# Designing a minibinder for thioredoxin-dependent peroxiredoxin

Target, thioredoxin-dependent peroxiredoxin: MVAEGKKAPSFTLPDKDGSKYRLASSEADYTVLFFYPKDNTPGCTIEAKEFSKDINKFKKLNVEVVGVSGGDVDSKVKFAKKHKLKTRLLADKDFKVSQKYGFYGKKSFMGKTFNGIKRSTVILDKNRKVIKVFDRVKPRGHSKEVLEFIRSLTSQ

Starting binder: QKLLKIRKQFLKFFDDAMEFLDFQIKEYEKLEKKRGLTDEEEKELRYLRKMKRLFIKIQELFEKEFQ

The predicted pose of the binder on its target:
Amino acid sequence: MVAEGKKAPSFTLPDKDGSKYRLASSEADYTVLFFYPKDNTPGCTIEAKEFSKDINKFKKLNVEVVGVSGGDVDSKVKFAKKHKLKTRLLADKDFKVSQKYGFYGKKSFMGKTFNGIKRSTVILDKNRKVIKVFDRVKPRGHSKEVLEFIRSLTSQ
Amino acid sequence: QKLLKIRKQFLKFFDDAMEFLDFQIKEYEKLEKKRGLTDEEEKELRYLRKMKRLFIKIQELFEKEFQ
Repeated sequence: MVAEGKKAPSFTLPDKDGSKYRLASSEADYTVLFFYPKDNTPGCTIEAKEFSKDINKFKKLNVEVVGVSGGDVDSKVKFAKKHKLKTRLLADKDFKVSQKYGFYGKKSFMGKTFNGIKRSTVILDKNRKVIKVFDRVKPRGHSKEVLEFIRSLTSQ
Repeated sequence: QKLLKIRKQFLKFFDDAMEFLDFQIKEYEKLEKKRGLTDEEEKELRYLRKMKRLFIKIQELFEKEFQ
């Protein structure tokens, strides 16, 4: 379970481009991991598209933006192609990484319970130290919220 | 303000419904691999798949109207 000021768990997950993404090998000054419930839902699409729209702004700050959700690589390929997404999209097929981060748990829909990813974002520094946790994220405007937070770090 | 709030609630409902339907379908698919399905379970799985397809179409129309 991730907490601000603590070192986040490392992981390796497949990316939409067919490569393996290894968090421990990241060279970015900051890594933004956004955990979203499911590919192609309206909220998840808005969130992913807004991060993609801002991708060059993040790159100028030496910030890596990485999406994590359930499903397989084929789902990530299709999601990215349909919406022209520019971020890494990692397949956490068995939800092991989402569980380690504490972003997977009980959800309800019309009085029935199920398990899934709780929309969250974590910002890590170069050493995988957790700088910020955003829980209960609302998709619209979230990329800007993250970008502004990182800018506040780099201007201090 | 009221219309934006209603729109946000609508989007959240469809997000949650889609996720729930997919979860239920996957639970039946796991059960099918494990022991196969009863006739009643097969009927329920077909219904869930129909509902998922319908929600996808509704969400596509919604995105078109409110981009």

All structures and binding outcomes here are computed predictions, with no assay behind them.

## Around the target's Pro42

The first mutant puts phenylalanine in place of the binder's Glu63, a helix 2 residue that only grazes the target's Pro42. It ranks higher than the starting design and becomes the current lead. Phe63 rests against Pro42, whose nonpolar ring probably suits an aromatic neighbor better than a carboxylate.

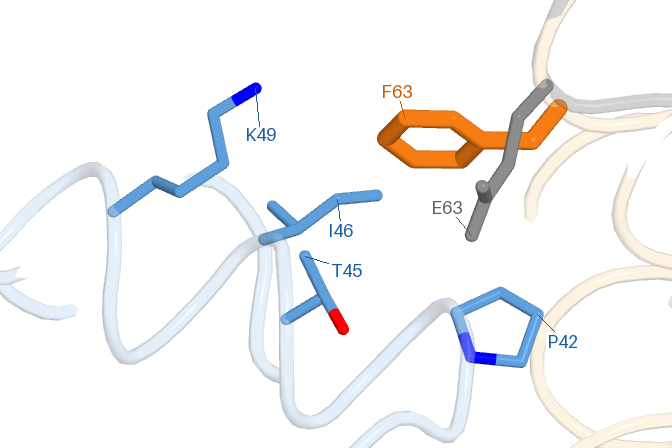
Phenylalanine in place of Glu63 near the target's Pro42, Thr45, Ile46 and Lys49, with the old side chain gray, the new one orange and target residues blue. The close-ups each come from a single predicted structure, whose polar contacts are dashed; the text counts only contacts that most of the models share.

Next come valine in place of Leu11, which meets the target's Pro42 and Ile46 from helix 1, and tyrosine in place of Leu48, a helix 2 residue with no lasting target contact. The pair is predicted to boost binding, and both are kept. Val11 holds the same partners, while Tyr48 just brushes the target's Lys112. The binder's Phe63 and Phe66 gain contacts with the target's His83, Pro42 and Arg140. The smaller valine may let helix 2 settle closer, but neither substitution is tested alone.

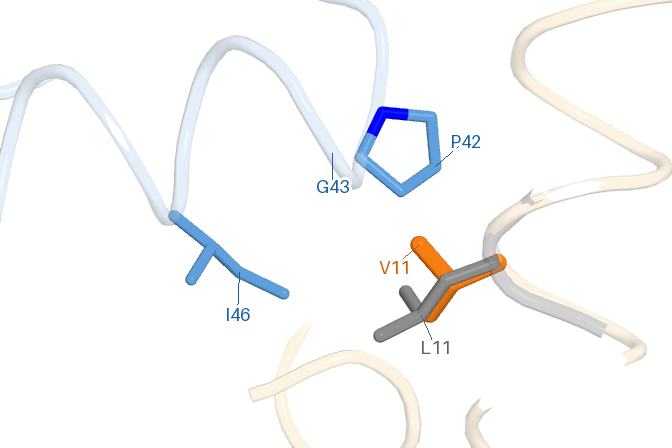
Valine in place of Leu11, with the target's Pro42, Gly43 and Ile46.

Tryptophan then goes in place of Phe66, which lies against the target's Pro42 and hydrogen-bonds to its Arg140 through the backbone. The ranking is essentially unchanged, so the current lead stays. Trp66 only skims Arg140, suggesting that the old contacts here contribute modestly.

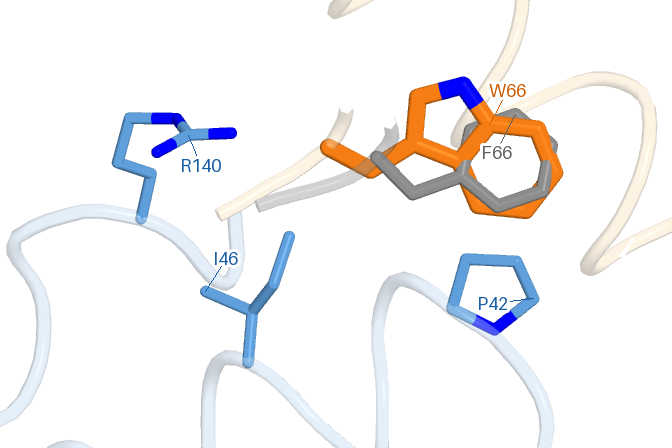
Tryptophan in place of Phe66, with the target's Pro42, Ile46 and Arg140.

## The middle of helix 1 and its partners

This mutant has phenylalanine in place of Glu19 and isoleucine in place of the terminal Gln67. Glu19 forms a salt bridge with the target's Lys107 and touches its Phe114, while the backbone of Gln67 bonds to the target's Arg140. The mutant ranks lower and is dropped. Phe19 spreads over the target's Pro37, Lys38, Thr41, Cys44 and Phe114, and Ile67 reaches its Ile46. The added packing may not repay the lost polar bonds.

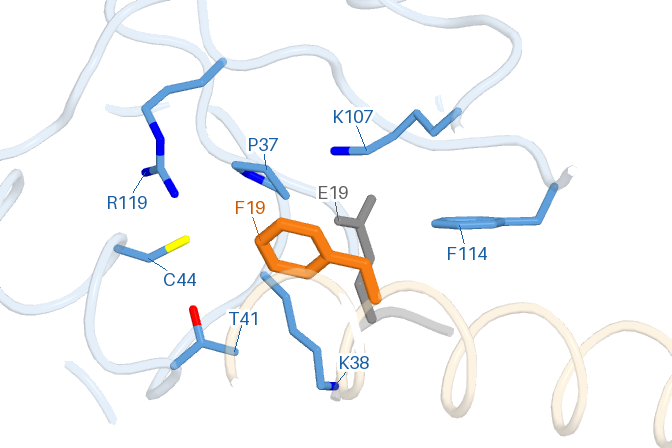
Phenylalanine in place of Glu19, with target residues including Pro37, Lys38, Lys107 and Phe114.

Alanine in place of Val11 is paired with isoleucine in place of Phe20. Val11 contacts the target's Pro42 and Ile46, and Phe20 sits among its Phe109, Lys112 and Phe114. The mutant is predicted to bind far worse, and no reliable bound arrangement emerges. Shrinking both side chains plausibly weakens two separate hydrophobic anchors, though either could be responsible.

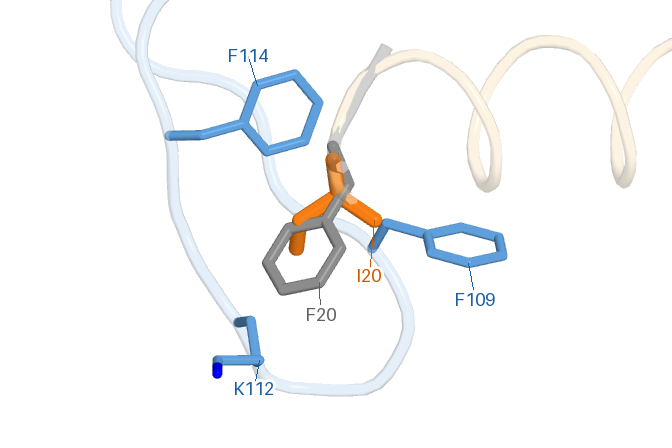
Isoleucine in place of Phe20, with the target's Phe109, Lys112 and Phe114.

Serine goes in place of Asp15, which hydrogen-bonds to the target's Thr41 and Gly43 backbone, touches its Pro42 and forms a salt bridge with its Arg119. This substitution alone ranks far lower. Ser15 keeps only the Gly43 bond, and the binder's Phe66 loses its contacts. A short, neutral hydroxyl apparently cannot replace a carboxylate that serves several partners at once.

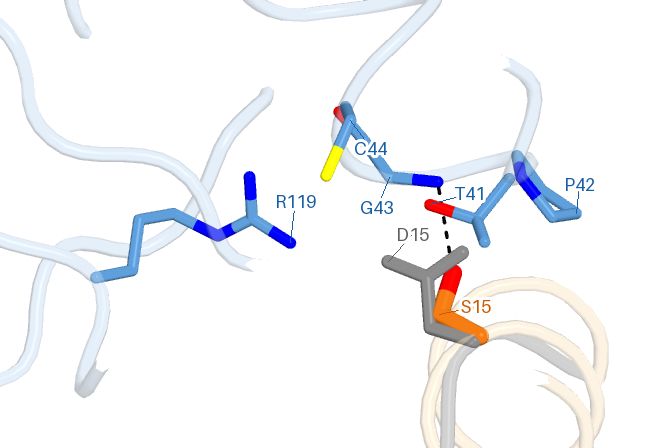
Serine in place of Asp15, with the target's Thr41, Gly43 and Arg119.

Another mutant combines phenylalanine in place of Asp16, which leans on the target's Phe109, with threonine in place of Phe20, which meets its Phe109, Lys112 and Phe114. Together they are predicted to diminish binding sharply, leaving the binder's placement uncertain. Both mutants lacking a ring at position 20 fare badly, which points to aromatic packing there, although each carries a second change.

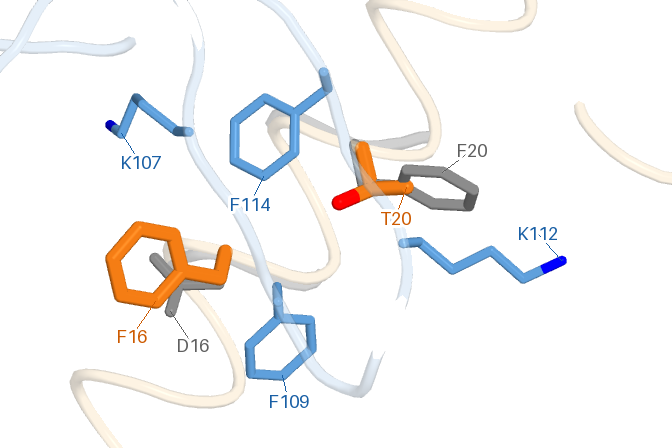
Phenylalanine in place of Asp16 and threonine in place of Phe20, with the target's Lys107, Phe109, Lys112 and Phe114.

Leucine in place of Asp15, the partner of the target's Thr41, Gly43 and Arg119, comes with tyrosine in place of Phe66, which contacts its Pro42 and Arg140. The mutant ranks far below the current lead and has no dependable docked structure. Since position 66 tolerates tryptophan, the likelier cause is leucine, whose side chain can form neither hydrogen bonds nor a salt bridge.

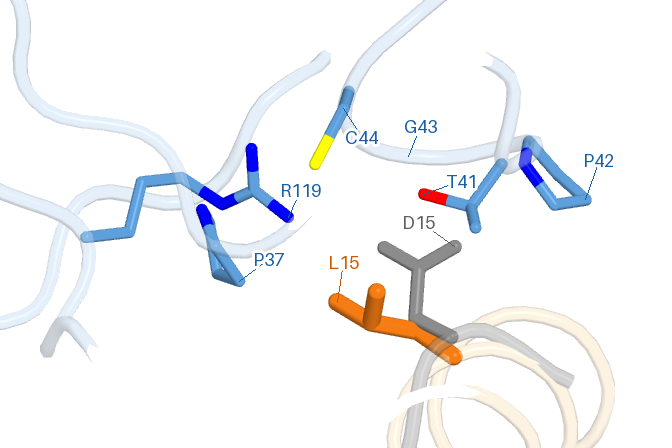
Leucine in place of Asp15, with the target's Thr41, Gly43, Cys44 and Arg119.

## The target's Thr41 loop and Arg140

Helix 1 next receives aspartate in place of Lys8, which has no regular target contact, and leucine in place of Met18, which touches the target's Lys38 and Thr41. This mutant is predicted to bind better and takes over as the current lead. Asp8 forms a salt bridge with the target's Arg140, while Leu18 retains only Thr41. Reversing the charge near an arginine is a plausible source of the gain, but leucine's share is unknown.

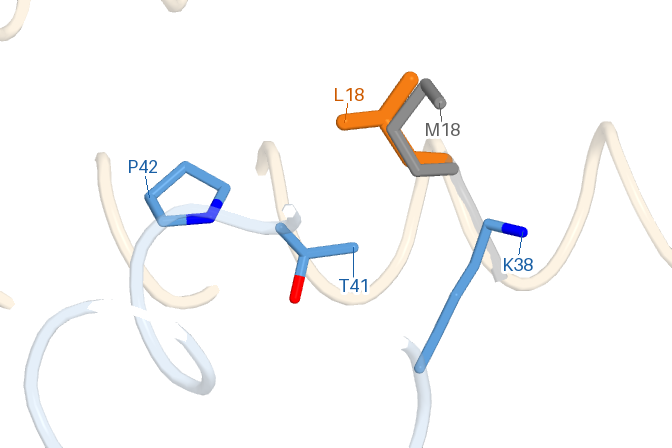
Leucine in place of Met18, with the target's Lys38, Thr41 and Pro42.

Asparagine in place of Asp15 is tried with tyrosine in place of Phe20. The old residues engage the target's Thr41, Gly43 and Arg119, and its Phe109, Lys112 and Phe114, respectively. The result ranks lower. Tyr20 keeps the same neighbors, and Asn15 keeps the hydrogen bonds and adds one to the target's Cys44 backbone. The Arg119 salt bridge is gone, however, so lost charge is the likelier explanation.

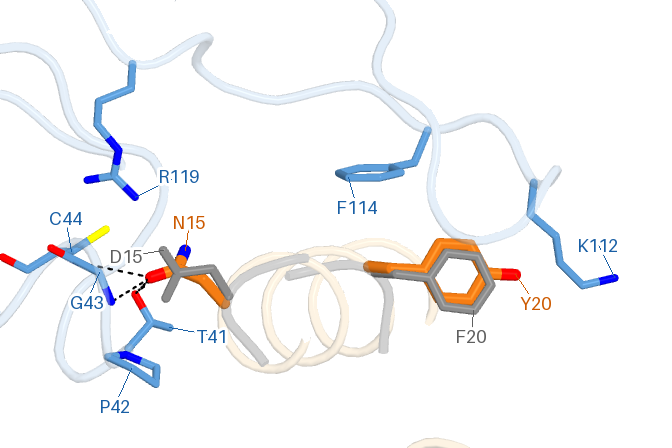
Asparagine in place of Asp15 and tyrosine in place of Phe20, with target residues including Thr41, Gly43, Phe114 and Arg119.

The following mutant has glutamine in place of Asp8, the partner of the target's Arg140, and glutamate in place of Asp15, which bonds to its Thr41, Gly43 and Arg119. It is predicted to bind much worse. Gln8 loses the salt bridge and hardly reaches Arg140, whereas Glu15 preserves aspartate's bonds and adds one to the target's Cys44 backbone. The lost bridge, strain from the longer glutamate, or both could account for the drop.

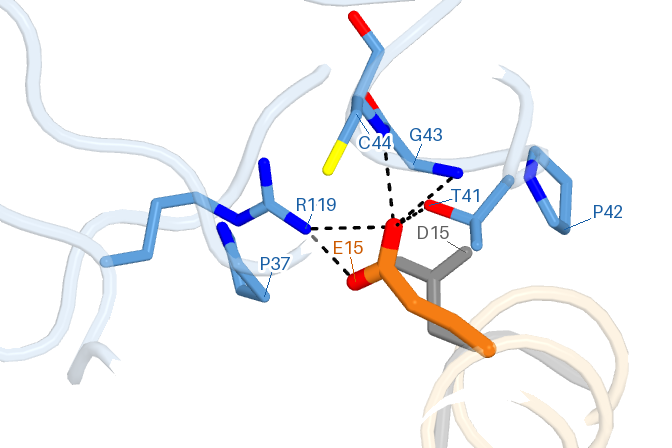
Glutamate in place of Asp15, with the target's Thr41, Gly43, Cys44 and Arg119.

## The edges of the interface

Alanine goes in place of Phe23, which lies over the target's Phe114 and Asn115, and tryptophan in place of Phe63, beside its Pro42. The combination is predicted to diminish binding. Ala23 retains only Phe114, while Trp63 extends to the target's Thr45 and Ile46. The extra surface at 63 may not offset the missing ring at 23, or tryptophan may itself fit poorly.

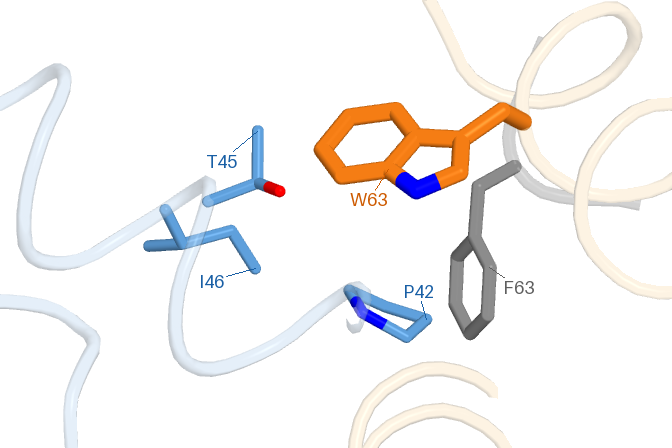
Tryptophan in place of Phe63, with the target's Pro42, Thr45 and Ile46.

Early in helix 1, arginine goes in place of Leu4, which makes only glancing contact with the target's Arg140. The mutant ranks higher and becomes the current lead. Arg4 has no persistent target contact, so the effect seems indirect, perhaps because a polar residue suits an exposed position. Elsewhere, the binder's Arg7 meets the target's Arg140, its Gln59 bonds to the target's Asn40 backbone, and its Phe63 shifts from the target's Pro42 to Thr45.

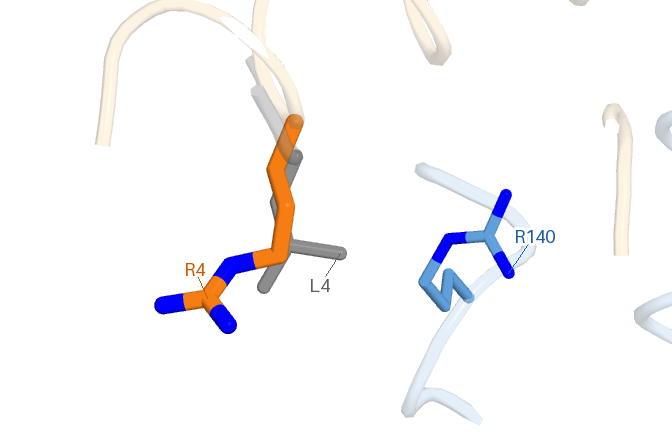
Arginine in place of Leu4, with the target's Arg140.

## Helix 1 facing Lys107 and Pro42

Tyrosine goes in place of Glu19, which touches the target's Phe114 and pairs with its Lys107. The mutant ranks far lower. Tyr19 contacts the target's Pro37, Lys38, Phe114 and Gly116 but gives up the salt bridge. As with phenylalanine, a ring seems a poor exchange for that charge pair.

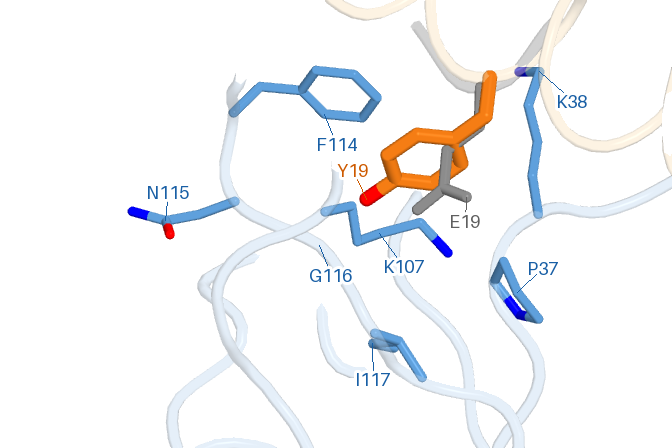
Tyrosine in place of Glu19, with target residues including Pro37, Lys38, Lys107, Phe114 and Gly116.

With threonine in place of Phe14, which rests on the target's Pro42, the binder is predicted to bind far worse. Thr14 still touches Pro42, but the binder's Phe23, Phe63 and Phe66 each lose a target contact. The large ring may brace the two helices as well as covering the proline.

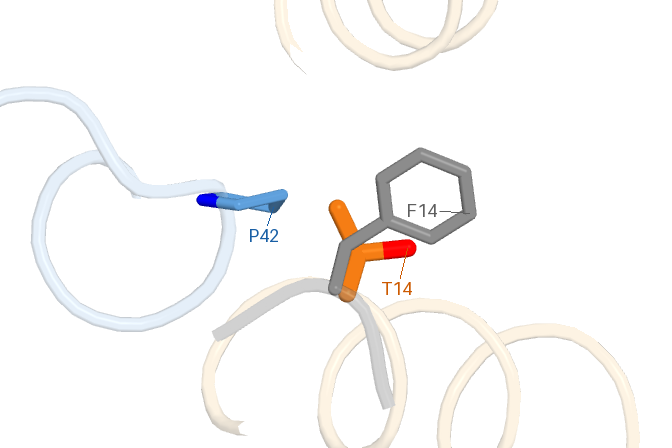
Threonine in place of Phe14, with the target's Pro42.

Aspartate in place of Glu19 shortens the side chain that meets the target's Lys107 and Phe114. It is predicted to diminish binding greatly. Asp19 keeps both partners, salt bridge included, but the binder's Phe66 loses its contacts and its Lys26 approaches the target's like-charged Lys38. Reaching Lys107 with a shorter acid may pull the binder out of position, so length appears to matter alongside charge.

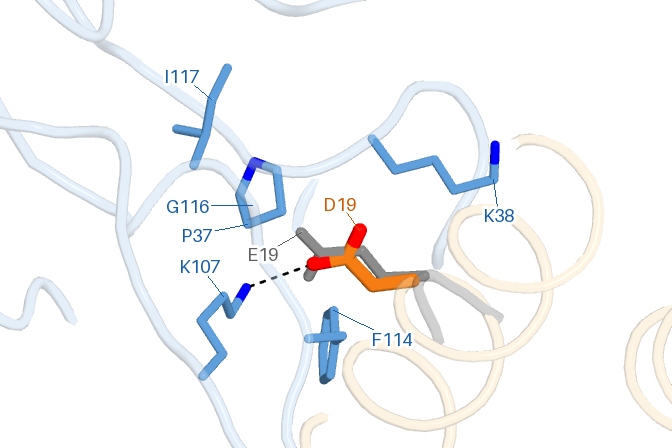
Aspartate in place of Glu19, with target residues including Lys38, Lys107 and Phe114.

## What the target favors

The best design carries Arg4, Asp8, Val11, Leu18, Tyr48 and Phe63. It ranks far higher than the start, and its interface is predicted with confidence.

Final binder: QKLRKIRDQFVKFFDDALEFLDFQIKEYEKLEKKRGLTDEEEKELRYYRKMKRLFIKIQELFFKEFQ

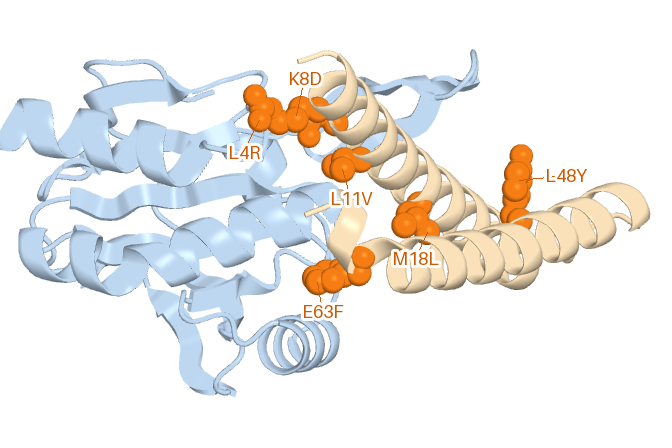
The final complex, with the target pale blue, the binder pale orange and side chains that differ from the start as orange spheres.

The predictions favor acids of the right reach on helix 1: Asp15 for the target's Thr41, Gly43 and Arg119, Glu19 for its Lys107, and probably Asp8 for its Arg140. Around the target's Pro42, Thr45 and Ile46 they favor nonpolar side chains, namely the binder's Val11, Phe14 and Phe63. Aromatic rings at binder positions 20 and 23 appear to suit the target's Phe109 and Phe114 patch, though that evidence comes from paired substitutions. Position 66 accepts either phenylalanine or tryptophan, and position 4 prefers arginine to leucine.

The predictions argue against neutralizing or resizing Asp15 and Glu19, shrinking the aromatic anchors, and trading a salt bridge for a broader patch of contact.